Biochemist: The target is a VOC domain-containing protein from Bacillales, possibly just one domain of it, and the binder is a 77-residue minibinder.

Target: MNIIANSIFVDNQEEALQFYTDILGFKKKIDEPVGEGFRWLTLVSPNQPDGAQLVLEPNGNPIAGDYQQRLFEANIPITMFGVENVQQTYDALTQKGVHFTVEPTTMGSAKMAIFDDTCGNLIQIVEQK

Starting binder: SKYKRIRLINKVRAKIGEKLLPKLNSLEDFKEFMKIFKKELNKVLEENDEDPITEEELKEVGKDFSKVLIKLLKKRQ

Folding the sequences together gives this model.
């Protein structure tokens, strides 16, 4: 059994695509229409083109919107991404105006931070070691 | 709602910050940047039926942007 894809909810797929590619540096892998203006829209890390995919899933279902809002208001990140250097990522993203709810800090043996993805979610980043 | 409002503010921070923060070289540039940011944010807030940004909200965002400016200026020295 392999993890091939994970989803996050977003309220606008095109705006989320722009943030995740232009700001975060992900690459679009799949972009196929699925009716009613919605897309099967997936991303990969640029250094892992055959790796696990991140699905940018519409939050049109009221349950999805409520889920995002409740987690966000509780300061609970929806997922985490690995980075080589948390401080460098923090500096790069803040220079692009990204808001961090948790600045770089040490948690056990690893650095972490949490940012607002502008799509309704909080994202944790952790150093890969 | 607070959730909608916070998200709109943070979206404009990222949009305007990406374009303009790297270009700042002085306090005068920063003051002009904050004027541009406020104008664009209030336009987006109005388009989404939200009240204009408050002085307290603008001060909090400005504090974050000033930290970024200070880091950028130190790096260029």
């Amino acid at each position: 059994m392999n993890i091939i894809a994970n989803s996050i909810f977003v309220d606008n797929q095109e705006e989320a695509l722009q943030f995740y590619t232009d700001i975060l540096g992900f690459k679009k892998k799949i972009d196929e229409p699925v009716g009613e203006g919605f897309r099967w829209l997936t991303l990969v890390s640029p250094n892992q083109p055959d790796g696990a995919q991140l699905v940018l899933e519409p939050n049109g279902n009221p349950i999805a919107g409520d889920y995002q809002q409740r987690l966000f208001e509780a300061n609970i990140p929806i997922t985490m991404f690995g980075v080589e250097n948390v401080q460098q990522t923090y500096d790069a993203l803040t220079q692009k105006g990204v808001h961090f709810t948790v600045e770089p800090t040490t948690m056990g043996s690893a650095k972490m931070a949490i940012f607002d993805d502008t799509c309704g979610n909080l994202i944790q980043i952790v150093e890969q070691k | 709602s607070k959730y909608k409002r916070i998200r709109l503010i943070n979206k404009v921070r990222a949009k305007i910050g990406e374009k303009l923060l790297p270009k700042l070289n002085s306090l005068e540039d920063f003051k002009e940047f904050m004027k541009i940011f406020k104008k664009e944010l209030n336009k987006v807030l109005e388009e989404n039926d939200e009240d204009p940004i408050t002085e307290e909200e603008l001060k909090e965002v400005g504090k974050d942007f000033s930290k970024v400016l200070i880091k950028l200026l130190k790096k260029r020295q």

Where do they meet?

Structural biologist: The binder's first and third helices lie against a surface of target helices and loops, including F72, D91 to H99, and D116 to G120. All structures and binding outcomes here are computed, not measured.

Biochemist: Judge the binder's K11H/G17Q mutant: does predicted binding drop?

Structural biologist: Yes, it drops. In helix 1, K11 forms a salt bridge with target E15, while G17 only grazes target Q95 to G97. Mostly neutral histidine may lose that bridge, or glutamine may crowd the surface, but the mutant cannot be placed reliably.

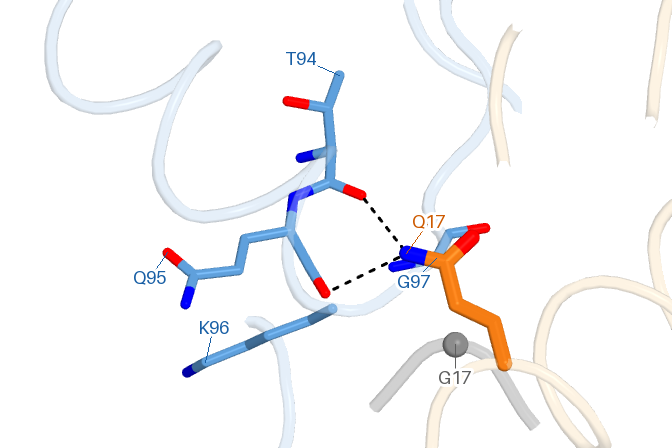
G17Q near target T94 to G97, with the old side chain gray, the new orange and target residues blue. The close-ups each come from a single predicted structure, whose polar contacts are dashed; the text goes by what most predictions agree on, which may be fewer bonds.

Biochemist: Does Y3L/L21Y favour binding or disfavour it?

Structural biologist: The prediction disfavours it, leaving the pose uncertain. Y3, in helix 1, rests against target Q69 and F72 and hydrogen-bonds to the target's G120 backbone. Leucine has neither ring nor hydroxyl, though enlarging L21, which skims target Q95, could also hurt.

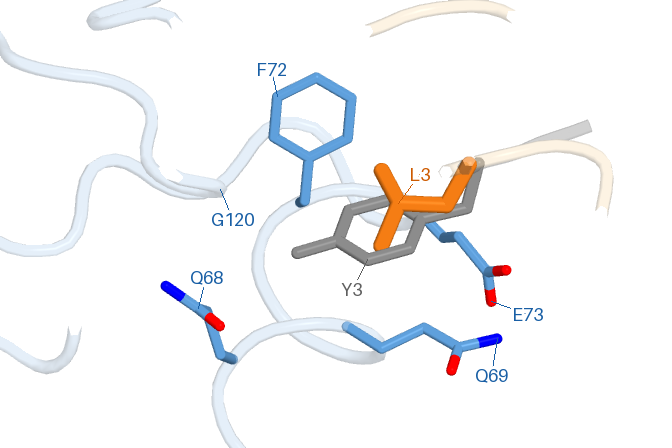
Y3L beside target Q69, F72 and G120.

Biochemist: What does Y3E do to affinity?

Structural biologist: It lowers predicted affinity, and no dependable pose emerges. A charged carboxylate is probably a poor substitute for a ring against target F72.

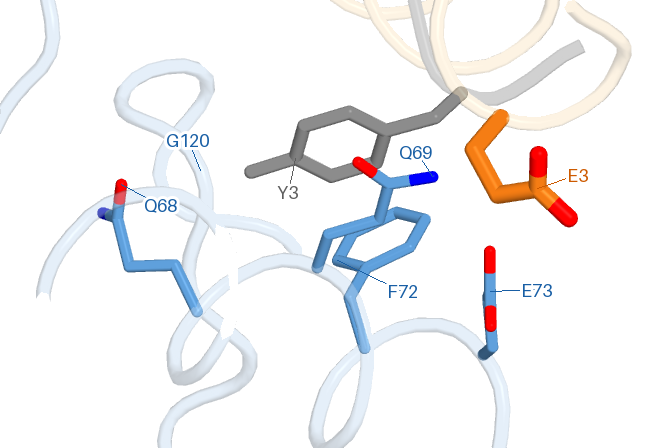
Y3E beside target Q69, F72 and G120.

Biochemist: Does binding drop with K71I/L72R?

Structural biologist: Yes, in the model. In helix 3, isoleucine cannot keep K71's salt bridge with target D91, and arginine puts a charge where L72 leans on target Q95. With the pose unresolved, either could be responsible.

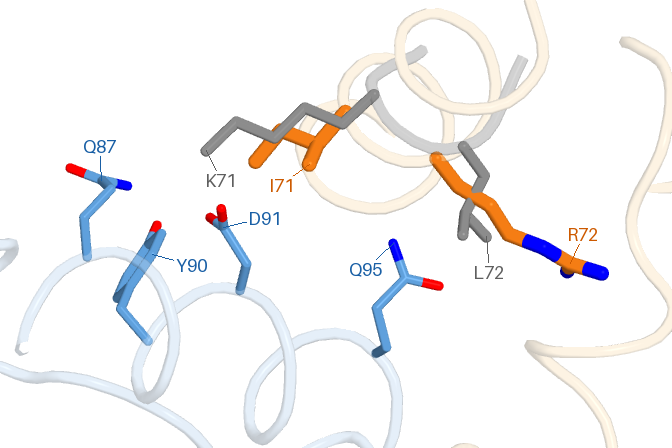
K71I/L72R near target D91 and Q95.

Biochemist: Is E18A/K71Y expected to favour binding or disfavour it?

Structural biologist: To favour it. A18 loses the glutamate's contact with target I23 but still touches target K96 and keeps their backbone-to-backbone hydrogen bond. Y71 trades the salt bridge for packing against target D91 and Q95. Removing an acid beside greasy I23 may help, though neither swap is isolated. This becomes the working design.

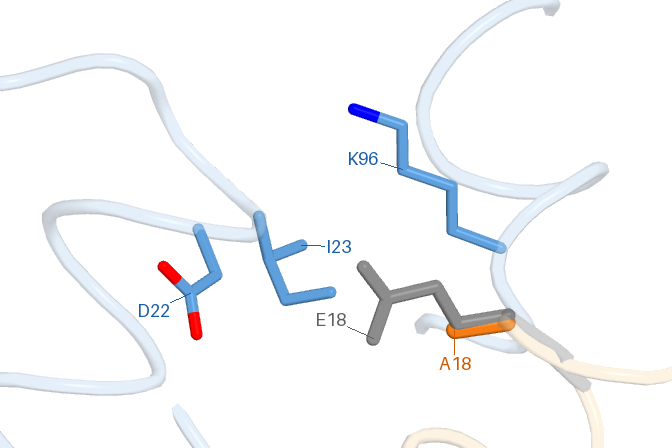
E18A near target D22, I23 and K96.

Biochemist: What does Y3T/R13N do to predicted affinity?

Structural biologist: It lowers it sharply, with no trustworthy pose. Threonine is much smaller than Y3, and asparagine may fall short of target H99, which R13 touches and hydrogen-bonds to.

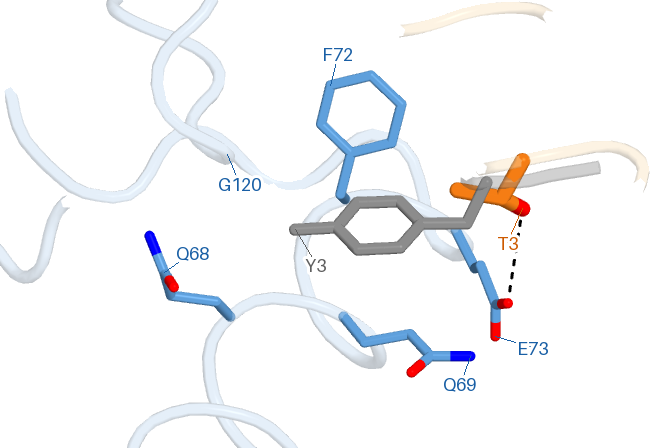
Y3T beside target Q69, F72 and G120.

Biochemist: Judge D64E/V68T: does modelled binding drop?

Structural biologist: Yes, steeply, and the placement becomes unreliable. In helix 3, D64 merely brushes target H99, whereas V68 nestles against target T94 and Q95. That makes V68T the likelier cause, though this pair cannot establish it.

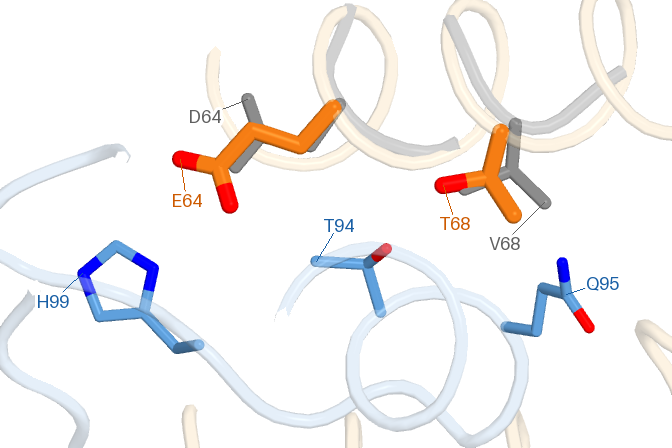
D64E/V68T near target T94, Q95 and H99.

Biochemist: Does N10L/A14G favour binding or disfavour it?

Structural biologist: It strongly disfavours it in the prediction, which settles on no pose. N10 lies against target H99 and hydrogen-bonds to target D116, a bond leucine's side chain cannot make. Glycine removes A14's methyl near target F19 and may also loosen helix 1.

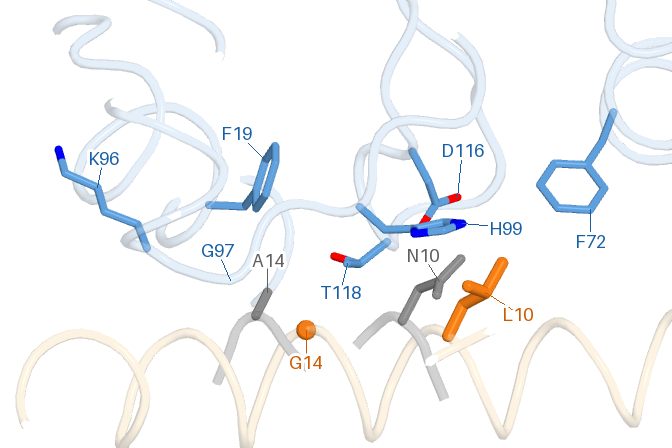
N10L/A14G near target F19, H99, D116 and T118.

Biochemist: What does V68T alone do to affinity?

Structural biologist: Predicted affinity falls a long way, again without a reliable pose, so D64E is not needed for such a loss. Threonine resembles valine in shape but replaces a methyl with a hydroxyl, suggesting that the contact with target T94 and Q95 prefers a nonpolar surface.

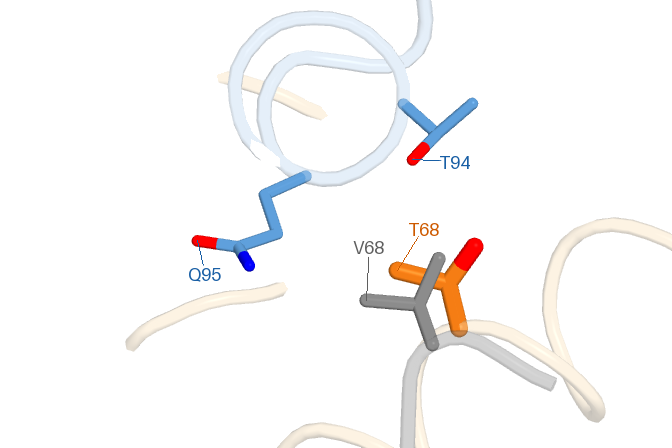
V68T against target T94 and Q95.

Biochemist: Does Y3F make binding drop?

Structural biologist: Yes, the computed drop is large and the pose uncertain. Phenylalanine keeps the ring and lacks only the hydroxyl, so the hydrogen bond to the target's G120 backbone probably matters.

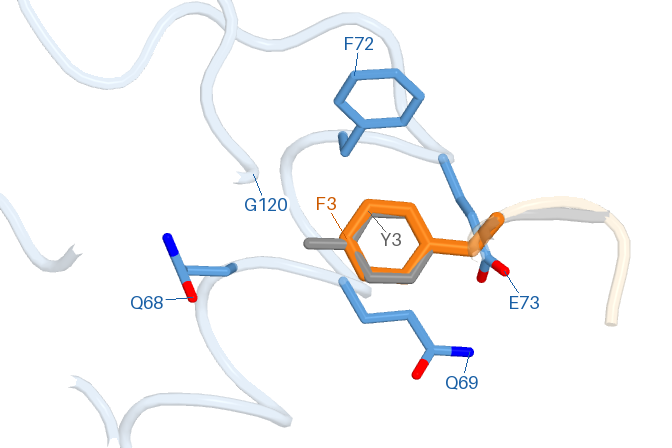
Y3F beside target Q69, F72 and G120.

Biochemist: Does K11N favour binding or disfavour it?

Structural biologist: It heavily disfavours predicted binding, with no convincing placement. Short, neutral asparagine cannot reproduce the salt bridge to target E15. Like the histidine mutant, this points to a need for positive charge and reach.

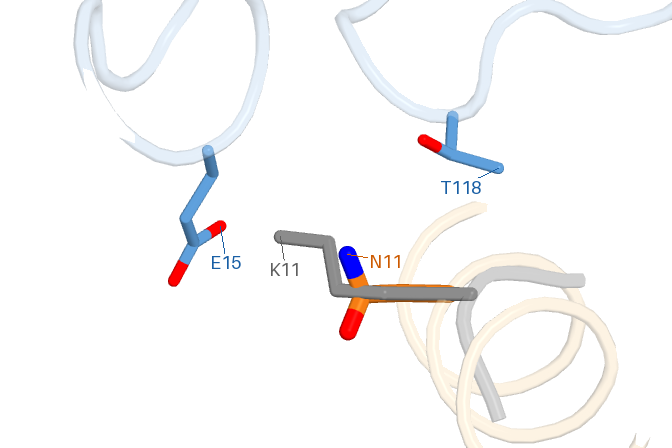
K11N near target E15 and T118.

Biochemist: What does A14V/Y71K do to affinity?

Structural biologist: It raises predicted affinity greatly. Where A14 hardly reaches the target, V14 fits against its hydrophobic F19, I23 and V98. K71 restores the salt bridge to target D91, and K11 gains one with target D11. Better hydrophobic filling is a plausible explanation, but the swaps share the credit. Both join the working design.

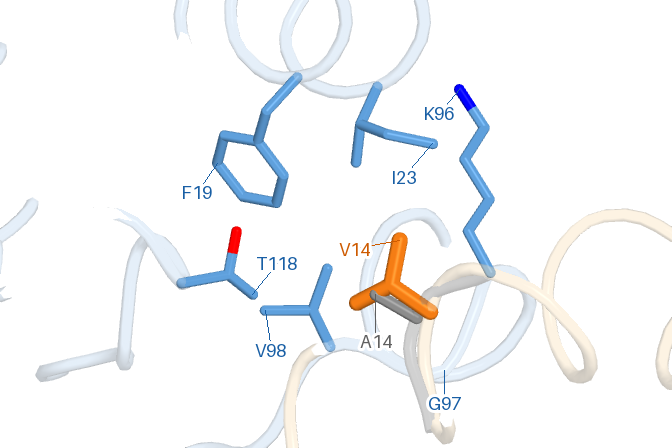
A14V among target F19, I23 and V98.

Biochemist: Judge N10K: does predicted binding drop?

Structural biologist: Yes, markedly. Lysine still touches target H99 and D116, replacing the hydrogen bond to D116 with a salt bridge, and R13 gains a hydrogen bond to the target's G97 backbone. Those contacts don't explain the loss; perhaps the spot suits a compact, neutral amide.

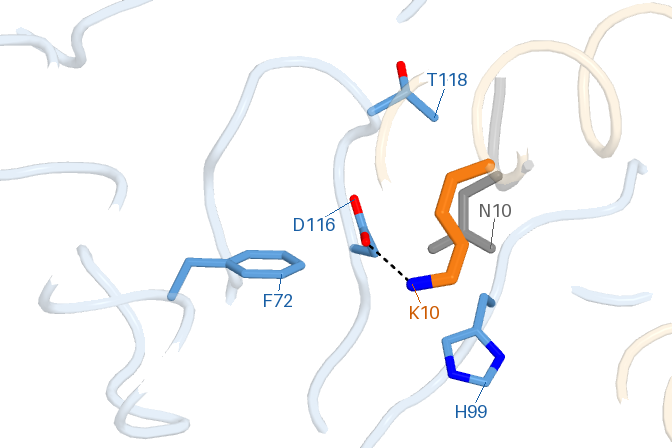
N10K near target H99 and D116.

Biochemist: Does R7K favour binding or disfavour it?

Structural biologist: It favours it in the model, and enters the working design. This helix 1 lysine keeps arginine's salt bridge with target D11 and its contact with target G120, while K11 loses its bridge to D11. The contacts give no clear reason for the gain.

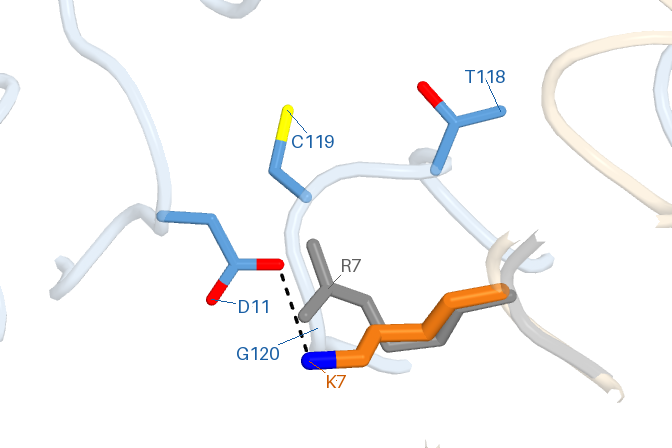
R7K near target D11 and G120.

Biochemist: What does V14D/A18Y do to affinity?

Structural biologist: Expected affinity plunges, and the pose is in doubt. Aspartate would put a charge against the target's hydrophobic F19, I23 and V98, while tyrosine might crowd the backbone hydrogen bond with target K96. Their effects cannot be separated.

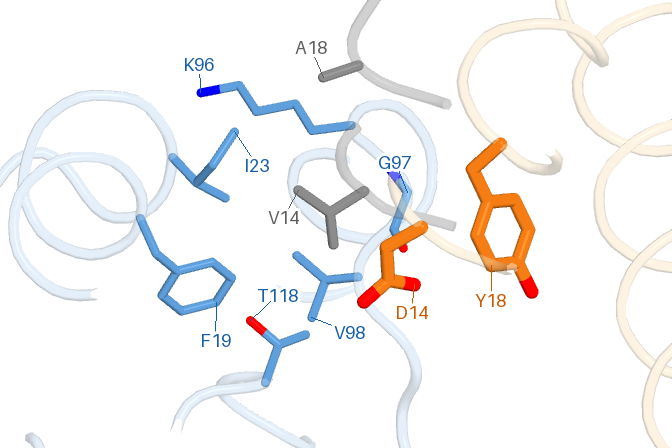
V14D/A18Y near target F19, I23, K96 and V98.

Biochemist: Does binding drop with L21K?

Structural biologist: Yes, substantially, as predicted. L21 now rests on target Q95, but lysine finds no lasting contact, and A18 loses its packing against target K96. Leucine may help seat this part of helix 1.

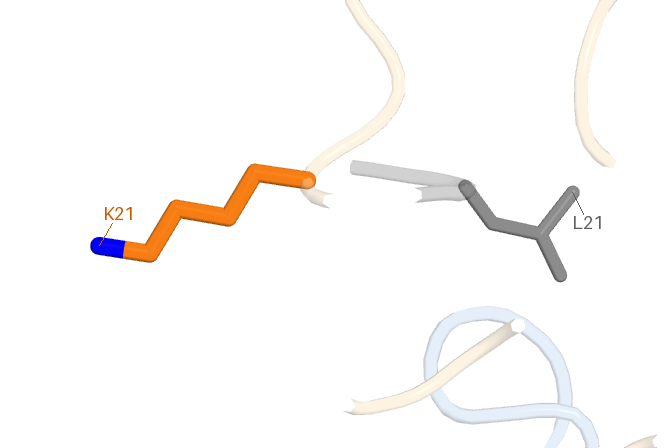
L21K, with the old binder laid onto the new pose and no target residue close enough to draw.

Biochemist: Does K7N/V68S favour binding or disfavour it?

Structural biologist: It strongly disfavours modelled binding. N7 has a hydrogen bond to target D11 instead of a salt bridge, and loses contact with target G120. S68 still touches target Q95 but trades packing against target T94 for a hydrogen bond to its backbone. K11 gains a bridge to target D11 and a hydrogen bond to the target's T118 backbone. These polar contacts apparently cannot offset the lost charge, the lost packing, or both.

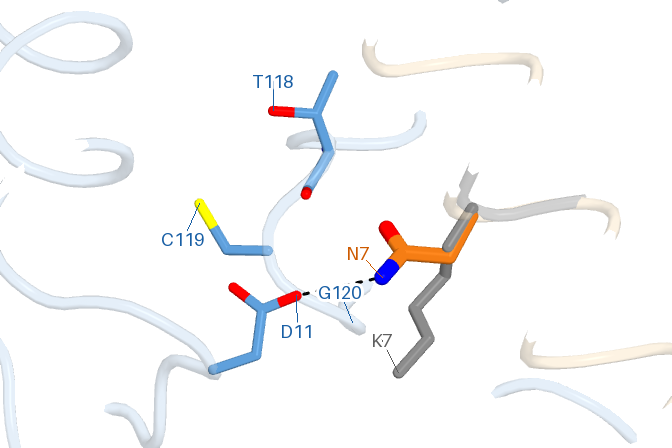
K7N near target D11 and G120.

Biochemist: Which design comes out best overall?

Structural biologist: The one carrying R7K/A14V/E18A, with position 71 back to lysine. It is predicted to bind far better than the start, with a confidently modelled interface.

Final binder: SKYKRIKLINKVRVKIGAKLLPKLNSLEDFKEFMKIFKKELNKVLEENDEDPITEEELKEVGKDFSKVLIKLLKKRQ

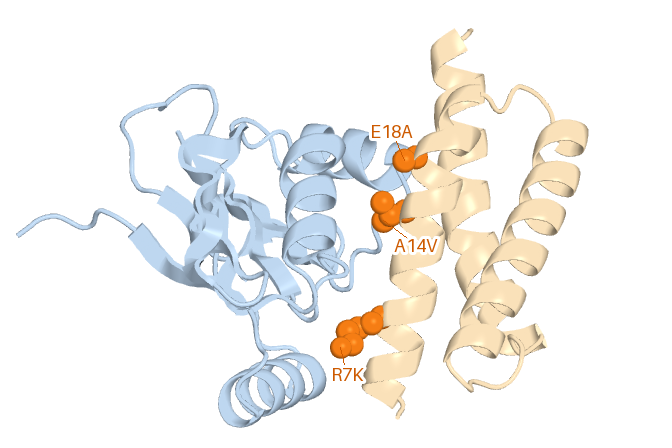
The final complex, with the target pale blue, the binder pale orange and side chains that differ from the start as orange spheres.

Biochemist: So what does this target want from a binder?

Structural biologist: On helix 1, the predictions favour tyrosine at 3, its ring against target F72 and its hydroxyl available to the target's G120 backbone. They favour lysines at 7 and 11 for target D11 and E15, and asparagine at 10 for target D116. Further along, they favour valine at 14 against target F19, I23 and V98, alanine at 18 beside target K96, and leucine at 21 on target Q95, although V14 and A18 each arrive alongside another swap.

On helix 3, they favour nonpolar valine at 68 against target T94 and Q95. The best design also pairs K71 with target D91, though a mutant lacking that bridge can still improve. Binder I6, R13, K67 and L72 contact target F72, H99, E103 and Q95 respectively, but none is tested alone.

The predictions argue against replacing Y3, even with phenylalanine, removing the charge at 11, putting lysine at 10 or 21, and making 68 polar. An acid at 14 is also suspect. Here, a new salt bridge or hydrogen bond is no guarantee of better predicted binding.